# An antibody Fv against a YCII-related domain-containing protein

The target is a YCII-related domain-containing protein from Actinomycetes: MASFIFIYRAGPDPIPPSRLAENREAWRAWNVALHEDYGIRTAHGKLVTSDGVTESDGQVRGASMVEFDSMEAALEVARRSPNLAFGGTVEVLQEY

The starting Fv, with heavy chain (HC) and light chain (LC) each numbered sequentially: VH: QVQLVQSGAEVKKPGASVKVSCKAFGYTFTRRGIHWVRQAPGQGLEWVGWIRIRRGRTNYAQKFQGRVTMTRDTSISTAYMELSRLRSDDTAVYYCARDFSFAFPLDIWGQGTMVTVSS VL: DIQMTQSPSSVSASVGDRVTIACRASESTDGWLNWYQQRPGKAPQLLIYATSIRASGVPSRFSGSGSGTDFTLTINSLQPEDFATYYCQQFANYVVTFGGGTKLEIK

This is the structural model for those sequences.
């Protein structure tokens, strides 16, 4: 049993207006299956470096903390994320 | 060691209430949900409901709505299920179980608490 | 609420046999089906989660598959310890539903 973070990033293209309802329903079903106490949605943000503070590129749109027996198991579930169906990506990170 | 330890067996008369406890060990209690599942003698598993520990939110099976209350005390890592207006067909072993991931698999189960309702 | 139908309700088999247990949902679950084993007098134990992922410590002779409304648990080369009752379980809209169970008996 290990802990993972799913990081959801936006795709290059906006979701077409004709698919917005489909997208909202797919995310609702995903969020219901996810233990909601461990997921967040993100808006815009800031990037902090040794040189100062600038705007984040806004690519990260949310994160989930989830548990699986292995990275292989985590990837199997992540492949079914609605974020992939709408052009985004899911980065799967394992807790040390 | 991760485990759930339940309170002891109960014998009740029809119309009474019962409150079963479930104490968690070996994990961060507030990071997981607790489900209650019952099993009448010789029968299958029946979900009673669920409590999300961190915020105390609950969802109950429709059959038990209005008769069941699930609570928790995070200071002692303990979940509770109270079932009121008991009748003979509430006789069952009552399990608590914790969830851990997507679609709410129940990976750790308590030992069960026998509740017998008889006149 | 989603209803779960398991079949068969019981099956007799011998050590070494291959057994398949079916679970049908009244509406699609998007692959979030879990399987449990319950030995007599014991609490249930998680076998398979998210349709096909074996829980920690579960032997490779157990496998799960399915999609939409139709799911199966397969046990290859039955062992004496596999004679138990098996339950499917799904989750939708904050509600958990179990199948009626399949009792696997020694022949």
């Amino acid at each position: 049993m290990a802990s993972f973070i799913f990081i959801y990033r936006a795709g290059p293209d906006p979701i077409p207006p004709s698919r917005l309802a489909e997208n909202r329903e797919a995310w609702r079903a995903w969020n219901v299956a996810l233990h909601e106490d461990y997921g967040i949605r993100t808006a815009h943000g800031k990037l902090v470096t040794s040189d100062g503070v600038t705007e984040s590129d806004g690519q990260v749109r949310g994160a989930s903390m989830v548990e699986f027996d292995s990275m292989e198991a985590a990837l199997e579930v992540a492949r079914r994320s609605p974020n992939l169906a709408f052009g985004g990506t899911v980065e799967v990170l394992q807790e040390y | 060691q991760v485990q759930l330890v339940q309170s002891g067996a109960e014998v009740k008369k029809p119309g009474a209430s019962v409150k079963v406890s479930c104490k968690a060990f070996g994990y961060t209690f507030t990071r997981r949900g607790i489900h209650w599942v019952r099993q009448a003698p010789g029968q299958g598993l029946e979900w009673v409901g669920w409590i999300r520990i961190r915020r105390g939110r609950t969802n109950y099976a429709q059959k038990f709505q209005g008769r069941v209350t699930m609570t928790r005390d995070t200071s002692i890592s303990t979940a509770y299920m109270e079932l009121s207006r008991l009748r003979s067909d509430d006789t069952a072993v009552y399990y608590c179980a914790r969830d851990f991931s997507f679609a709410f698999p129940l990976d750790i189960w308590g030992q069960g608490t026998m509740v017998t309702v008889s006149s | 609420d989603i209803q779960m139908t398991q079949s068969p309700s019981s099956v007799s088999a011998s050590v070494g046999d291959r057994v398949t247990i079916a679970c049908r949902a009244s509406e699609s679950t998007d692959g979030w089906l879990n399987w449990y084993q319950q030995r007599p007098g014991k609490a249930p134990q998680l076998l398979i989660y998210a349709t096909s992922i074996r829980a920690s410590g579960v032997p490779s002779r157990f496998s799960g598959s399915g999609s939409g409304t139709d799911f199966t648990l397969t046990i290859n080369s039955l062992q004496p310890e596999d004679f138990a009752t098996y339950y499917c379980q799904q989750f939708a809209n904050y509600v958990v539903t179990f199948g009626g169970g399949t009792k696997l008996e020694i022949k």

All structures and binding outcomes here are computed predictions, not measurements.

## CDR-H3 and the neighbouring light chain

The first design, HC I53P/F104H, brings a predicted loss in binding. In CDR-H3, HC Phe104 rests against target His35; histidine keeps that contact, reaches target Ala33 and hydrogen-bonds to the backbone of target Val32 and Ala33. HC position 53, in CDR-H2, makes no lasting contact either way. Elsewhere, HC Arg31 gains a salt bridge to target Glu67, and LC Tyr49 loses a hydrogen bond to target Asp69. The contacts hardly explain the loss, though proline may distort its loop.

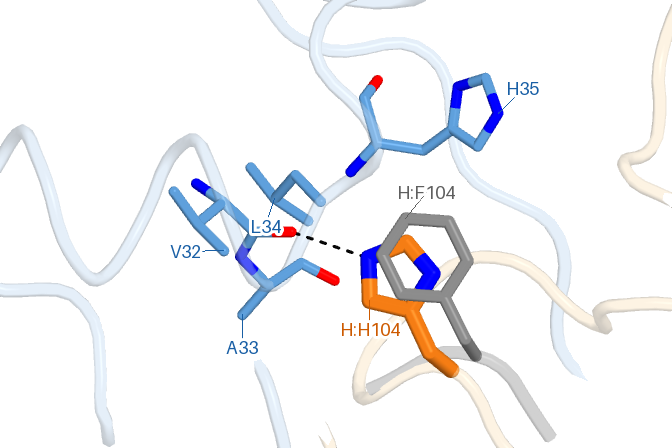
HC F104H beside target Val32, Ala33 and His35, with the old side chain gray, the new one orange and the target blue. Dashes in these pictures mark polar contacts in a single prediction; the discussion ignores those that don't recur across predictions.

HC S101T with LC S52N appears to boost predicted binding. HC Thr101 keeps serine's hydrogen bond to the target Glu67 backbone and, with its extra methyl, now lies against target Tyr38 and Val66. In CDR-L2, LC Ser52 only grazes target Glu76, whereas the longer asparagine hydrogen-bonds to both Glu76 and Arg80. Either gain could outweigh the salt bridge lost between HC Arg52 and target Glu36. This design becomes the baseline.

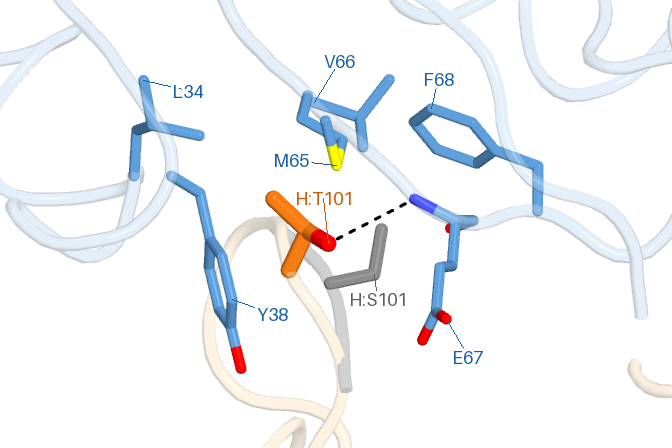
HC S101T among target Tyr38, Val66 and Glu67.

Versus that baseline, LC Y49R/F91Q is modelled as a far weaker binder. No reliable pose emerges, so we have only the old contacts: framework LC Tyr49 lies against target Phe68 and hydrogen-bonds to Asp69, while LC Phe91 in CDR-L3 covers target Val32. Flexible polar side chains are probably poor replacements for rings on these nonpolar surfaces.

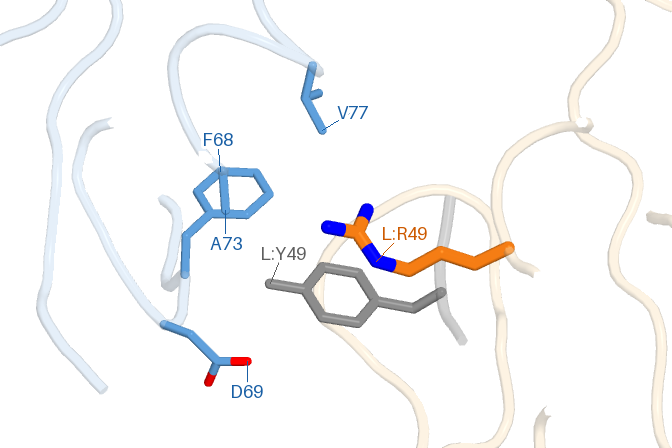
LC Y49R near target Phe68, Asp69, Ala73 and Val77.

HC F104H with LC A92V may well bind more tightly than the baseline, by prediction. HC His104 again adds a hydrogen bond to the target Val32 backbone, which a phenyl ring cannot make, and sits against Ala33 and His35. LC Ala92 only brushes target Val32 and valine makes no lasting contact, but nearby LC Tyr94 now meets Val32. HC Thr101 trades target Val66 for His35 and Phe68, and LC Asn52 releases target Glu76. Both substitutions are carried forward. Neither is isolated, but the proline now looks the likelier liability in the first design.

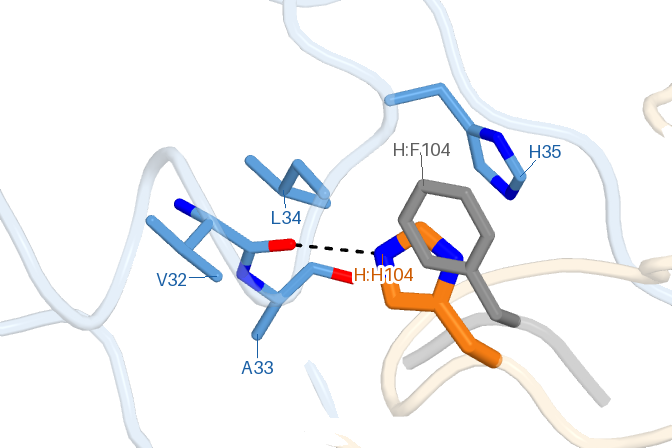
HC F104H against the target stretch from Val32 to His35.

## Around target Phe68, Glu76 and Val77

For HC R31Y/F102L, the computed consequence is a large loss, with no credible pose. In the baseline, HC Phe102 fills a hydrophobic patch made of target Trp30, Ala33, Leu34, Phe68 and Val77, which the smaller leucine probably cannot span. HC Arg31, in CDR-H1, hydrogen-bonds to target Ser3 and forms a salt bridge with Glu67 that tyrosine cannot replace. Either change could be responsible.

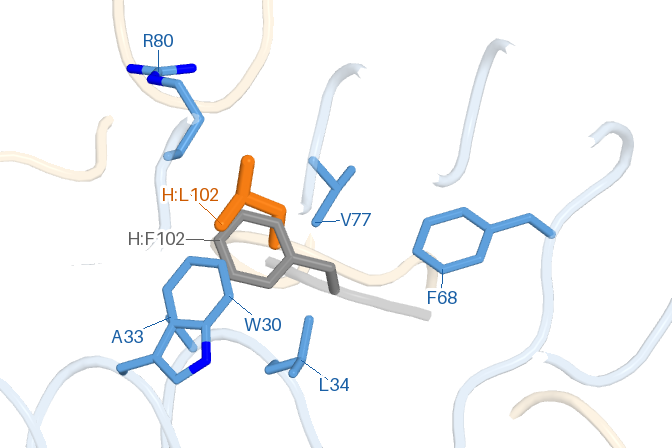
HC F102L amid target Trp30, Ala33, Leu34, Phe68 and Val77.

LC I53L appears to compromise binding in the model. Both isomers lean on target Glu76 from CDR-L2, yet HC Thr101 loses its backbone hydrogen bond to target His35 and its contact with Phe68. Moving the side chain's branch point may shift how the whole Fv sits.

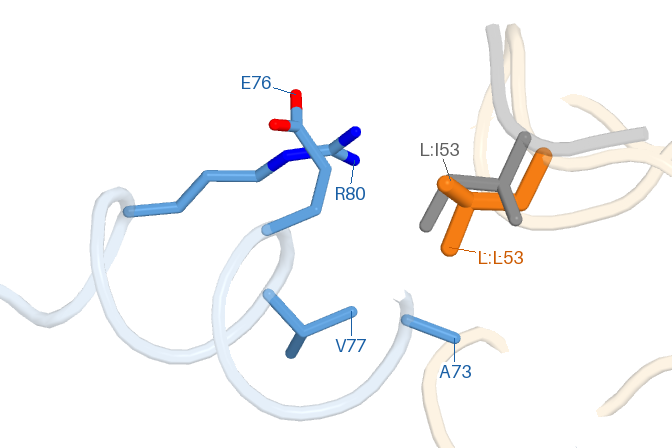
LC I53L beside target Ala73, Glu76 and Val77.

## The target's N-terminus and charged surfaces

Against the baseline, HC F100G with LC D30Y is predicted to be the weaker binder. HC Phe100 in CDR-H3 covers target Met1; glycine gives that up, merely skims target His35 and may loosen the loop. In CDR-L1, LC Asp30 sits against target Ala29, while the bulkier tyrosine makes only glancing contact with Glu25 and Ala29. Both positions therefore lose packing.

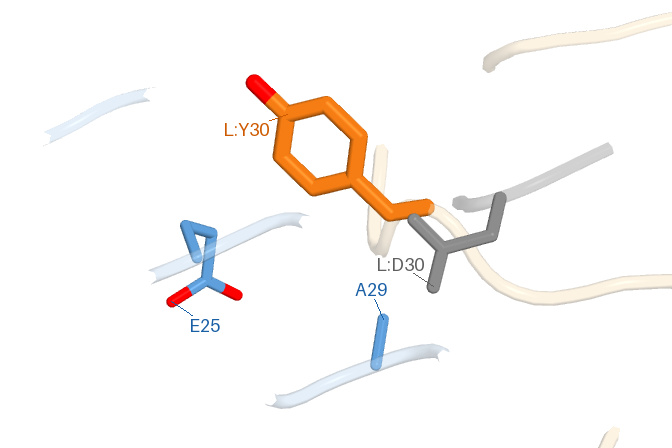
LC D30Y near target Glu25 and Ala29.

Taken alone, LC N52D is expected to bind far less tightly. LC Asn52 hydrogen-bonds to target Arg80, so one might anticipate a salt bridge from aspartate, but no dependable pose is found. Target Glu76 is also close, and repulsion between the carboxylates is a plausible reason to prefer the neutral amide.

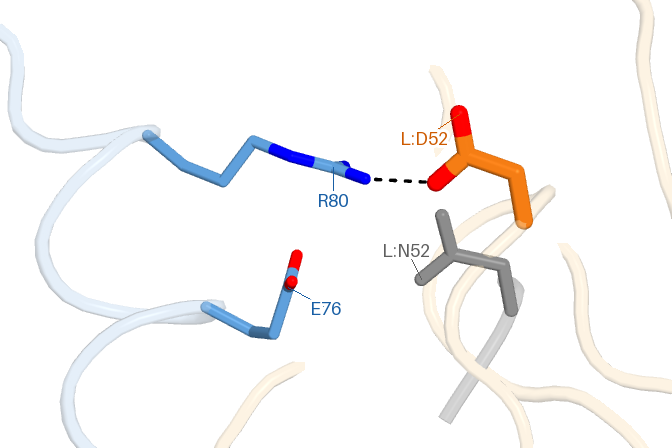
LC N52D with target Glu76 and Arg80.

HC F100R with LC D30G gives a large predicted loss in binding. HC Arg100 still reaches target Met1 and adds a hydrogen bond to the Glu67 backbone, while LC Gly30 lets go of target Ala29. The heavy chain gains contacts at target Glu36, but HC Asp99 and Thr101 lose their hydrogen bonds to target His35. That exchange suggests the hold on His35 matters more than the new contacts.

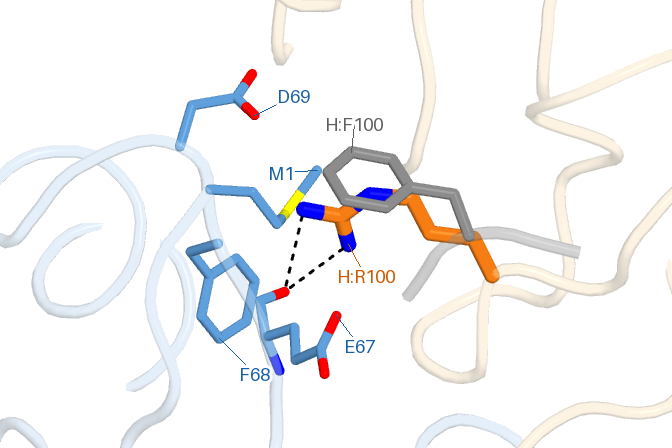
HC F100R near target Met1, Glu67, Phe68 and Asp69.

In the calculation, HC R52Y with LC A50E appears to compromise binding severely. The complex cannot be placed with confidence. HC Arg52 in CDR-H2 only skirts target Glu36 and Asp37 in the baseline, though its charge may still complement them. LC Ala50 in CDR-L2 hydrogen-bonds to target Arg80 through its backbone, and glutamate could crowd that approach while adding negative charge against an acidic target.

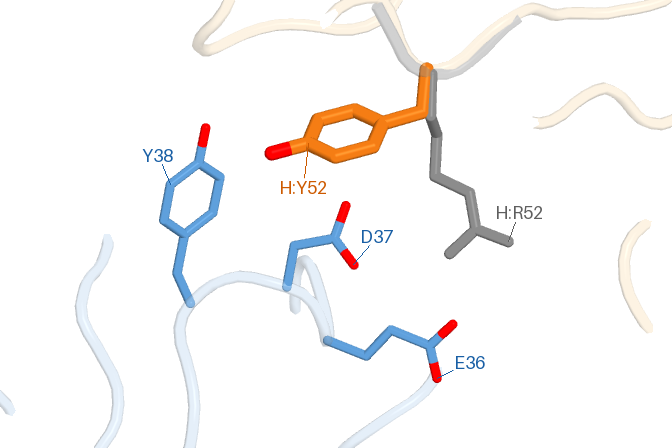
HC R52Y, superposed on the earlier design's pose, near target Glu36, Asp37 and Tyr38.

## Around target Ala33 and Asp69

Compared with the baseline, HC A103R is modelled as a much weaker binder. HC Ala103 makes a main-chain hydrogen bond with the backbone of target Ala33, bringing CDR-H3 close to that helix. There is probably no room for arginine, although without a trustworthy pose this remains an inference.

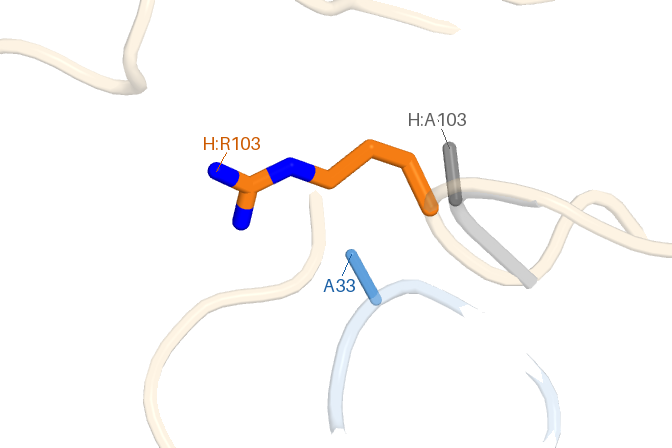
HC A103R next to target Ala33.

LC S56R/F91Y may well bind far less tightly, according to the prediction. LC Arg56 turns serine's marginal contact with target Asp69 into a salt bridge, and LC Tyr91 covers target Val32 as phenylalanine does. The only contact lost is between LC Tyr94 and Val32, which scarcely accounts for so large a drop. The added hydroxyl may be awkward to bury.

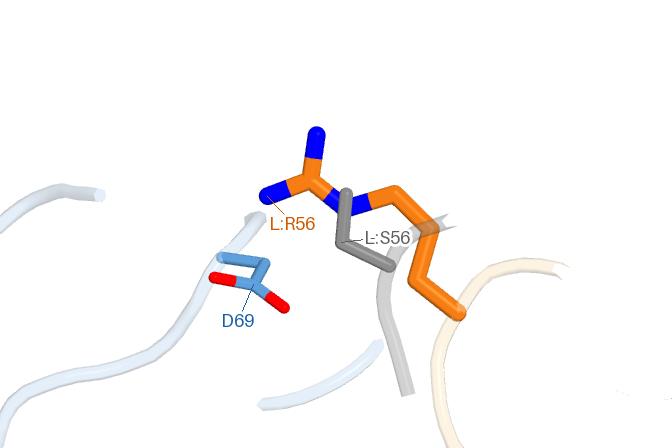
LC S56R next to target Asp69.

For HC F100W, the predicted consequence is a gain in binding. Phenylalanine reaches only target Met1, whereas the larger indole extends across Met1, Phe68 and Asp69. That broader packing presumably outweighs losing the salt bridge from HC Arg31 to target Glu67 and the contact of HC Thr101 with target Phe68. A preference for a large ring also fits the glycine and arginine designs. HC Trp100 joins the baseline.

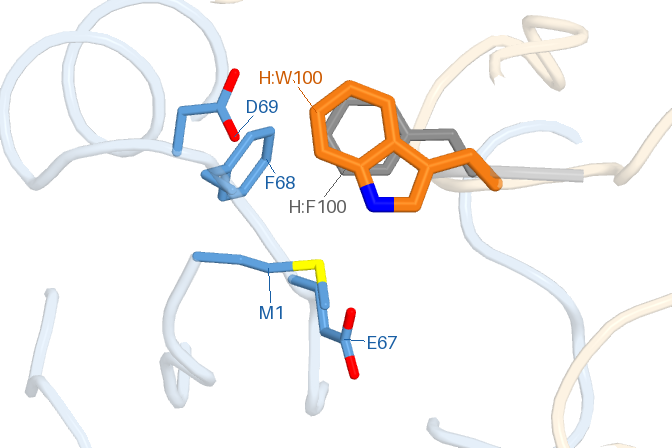
HC F100W with target Met1, Glu67, Phe68 and Asp69.

## CDR-L1 and CDR-L3 along the helices

LC W32Y/N93R appears neutral for predicted binding. LC Trp32 lies against target Arg80, which the smaller tyrosine hardly reaches. LC Asn93 hydrogen-bonds to target Arg28, while arginine only brushes target Val32. Neither original contact seems essential, and the baseline stays.

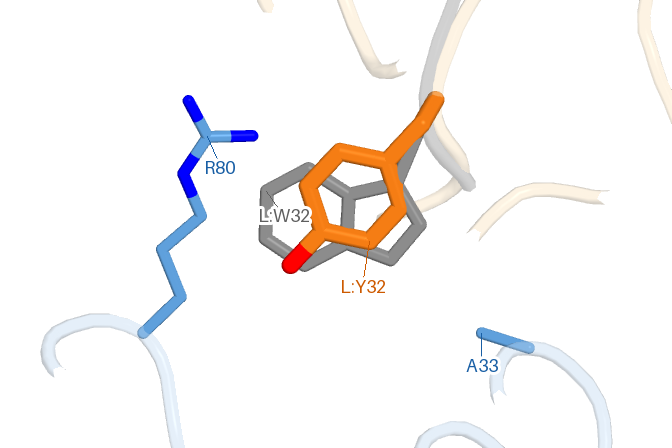
LC W32Y near target Ala33 and Arg80.

By itself, LC W32Y is predicted to bind about as well as the baseline. Here the ring leaves target Arg80 and settles against target Ala33, suggesting that either aromatic can find a surface to use. Tryptophan is retained.

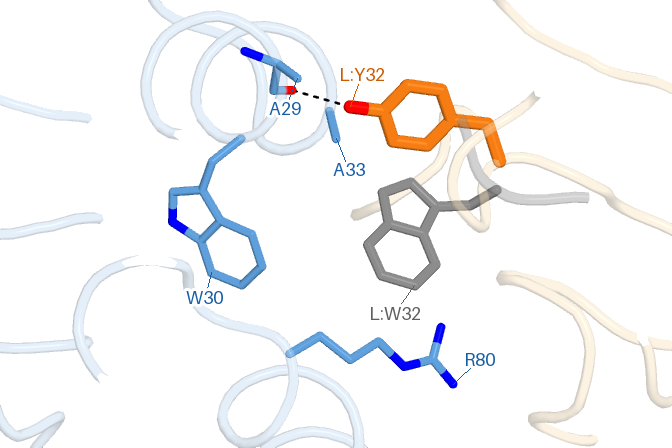
LC W32Y among target Ala29, Trp30, Ala33 and Arg80.

Taken alone, LC T29I may well bind as tightly as the baseline in the model. Neither side chain engages the target steadily from this CDR-L1 position, and both are beta-branched, so the loop probably changes little. The substitution is not kept.

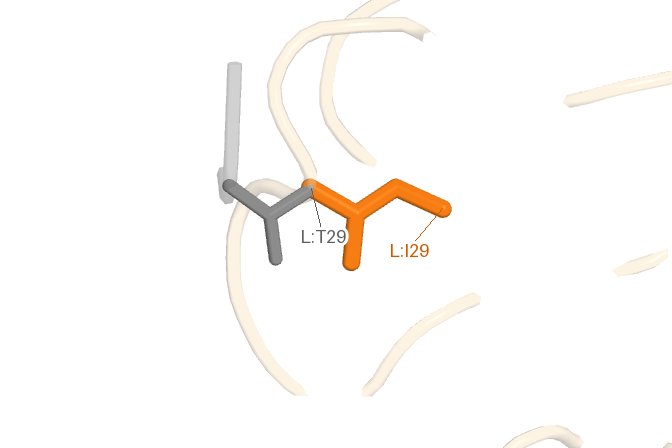
LC T29I, with no target residue near enough to draw.

LC W32Y/Y94G brings a computed loss in binding. LC Tyr32 again trades target Arg80 for Ala33, while glycine removes the packing of LC Tyr94 against target Val32 and its hydrogen bond to Glu36. Since W32Y alone is about neutral, the loss likely comes from Y94G, through those contacts or a more flexible CDR-L3.

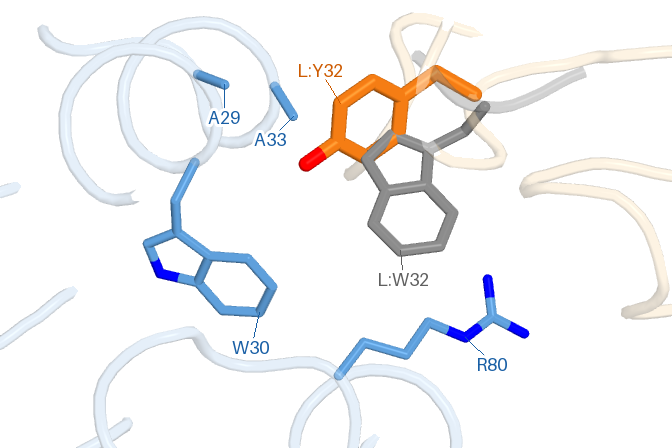
LC W32Y with target Ala29, Trp30, Ala33 and Arg80 around it.

## The whole interface

The best design carries HC F100W/S101T/F104H and LC S52N/A92V. It is predicted to bind far better than the starting Fv, with moderate confidence in the modelled interface.

Its sequence is: VH: QVQLVQSGAEVKKPGASVKVSCKAFGYTFTRRGIHWVRQAPGQGLEWVGWIRIRRGRTNYAQKFQGRVTMTRDTSISTAYMELSRLRSDDTAVYYCARDWTFAHPLDIWGQGTMVTVSS VL: DIQMTQSPSSVSASVGDRVTIACRASESTDGWLNWYQQRPGKAPQLLIYATNIRASGVPSRFSGSGSGTDFTLTINSLQPEDFATYYCQQFVNYVVTFGGGTKLEIK

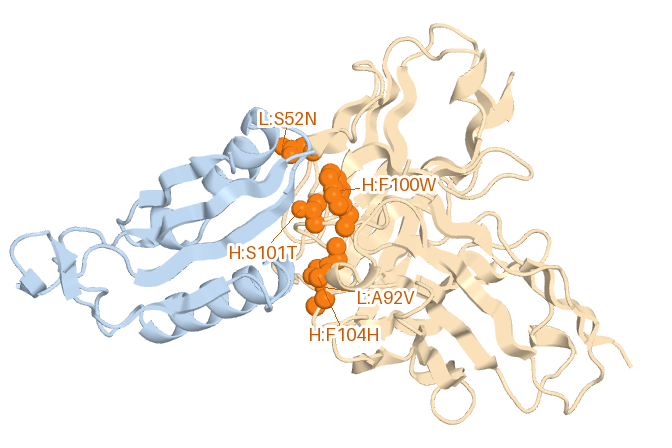
The final complex, with the target pale blue, the binder pale orange and side chains that differ from the start as orange spheres.

The predictions favor an interface centred on CDR-H3: a broad aromatic at HC 100 over target Met1, Phe68 and Asp69, phenylalanine at HC 102 in the hydrophobic patch, and a small residue at HC 103 beside target Ala33. Compact hydrogen-bonding side chains, HC Thr101 and His104, suit the exposed target backbone, although each arrives with a second substitution.

On the light chain, they favor a neutral amide at LC 52 near target Arg80, isoleucine at LC 53, and keeping LC Phe91 and Tyr94 around target Val32. LC positions 29, 32 and 93 tolerate the changes tried. They disfavor replacing interface rings with glycine or flexible polar residues, crowding HC 103, and adding acids to CDR-L2. A new salt bridge or hydrogen bond is no guarantee of better predicted binding.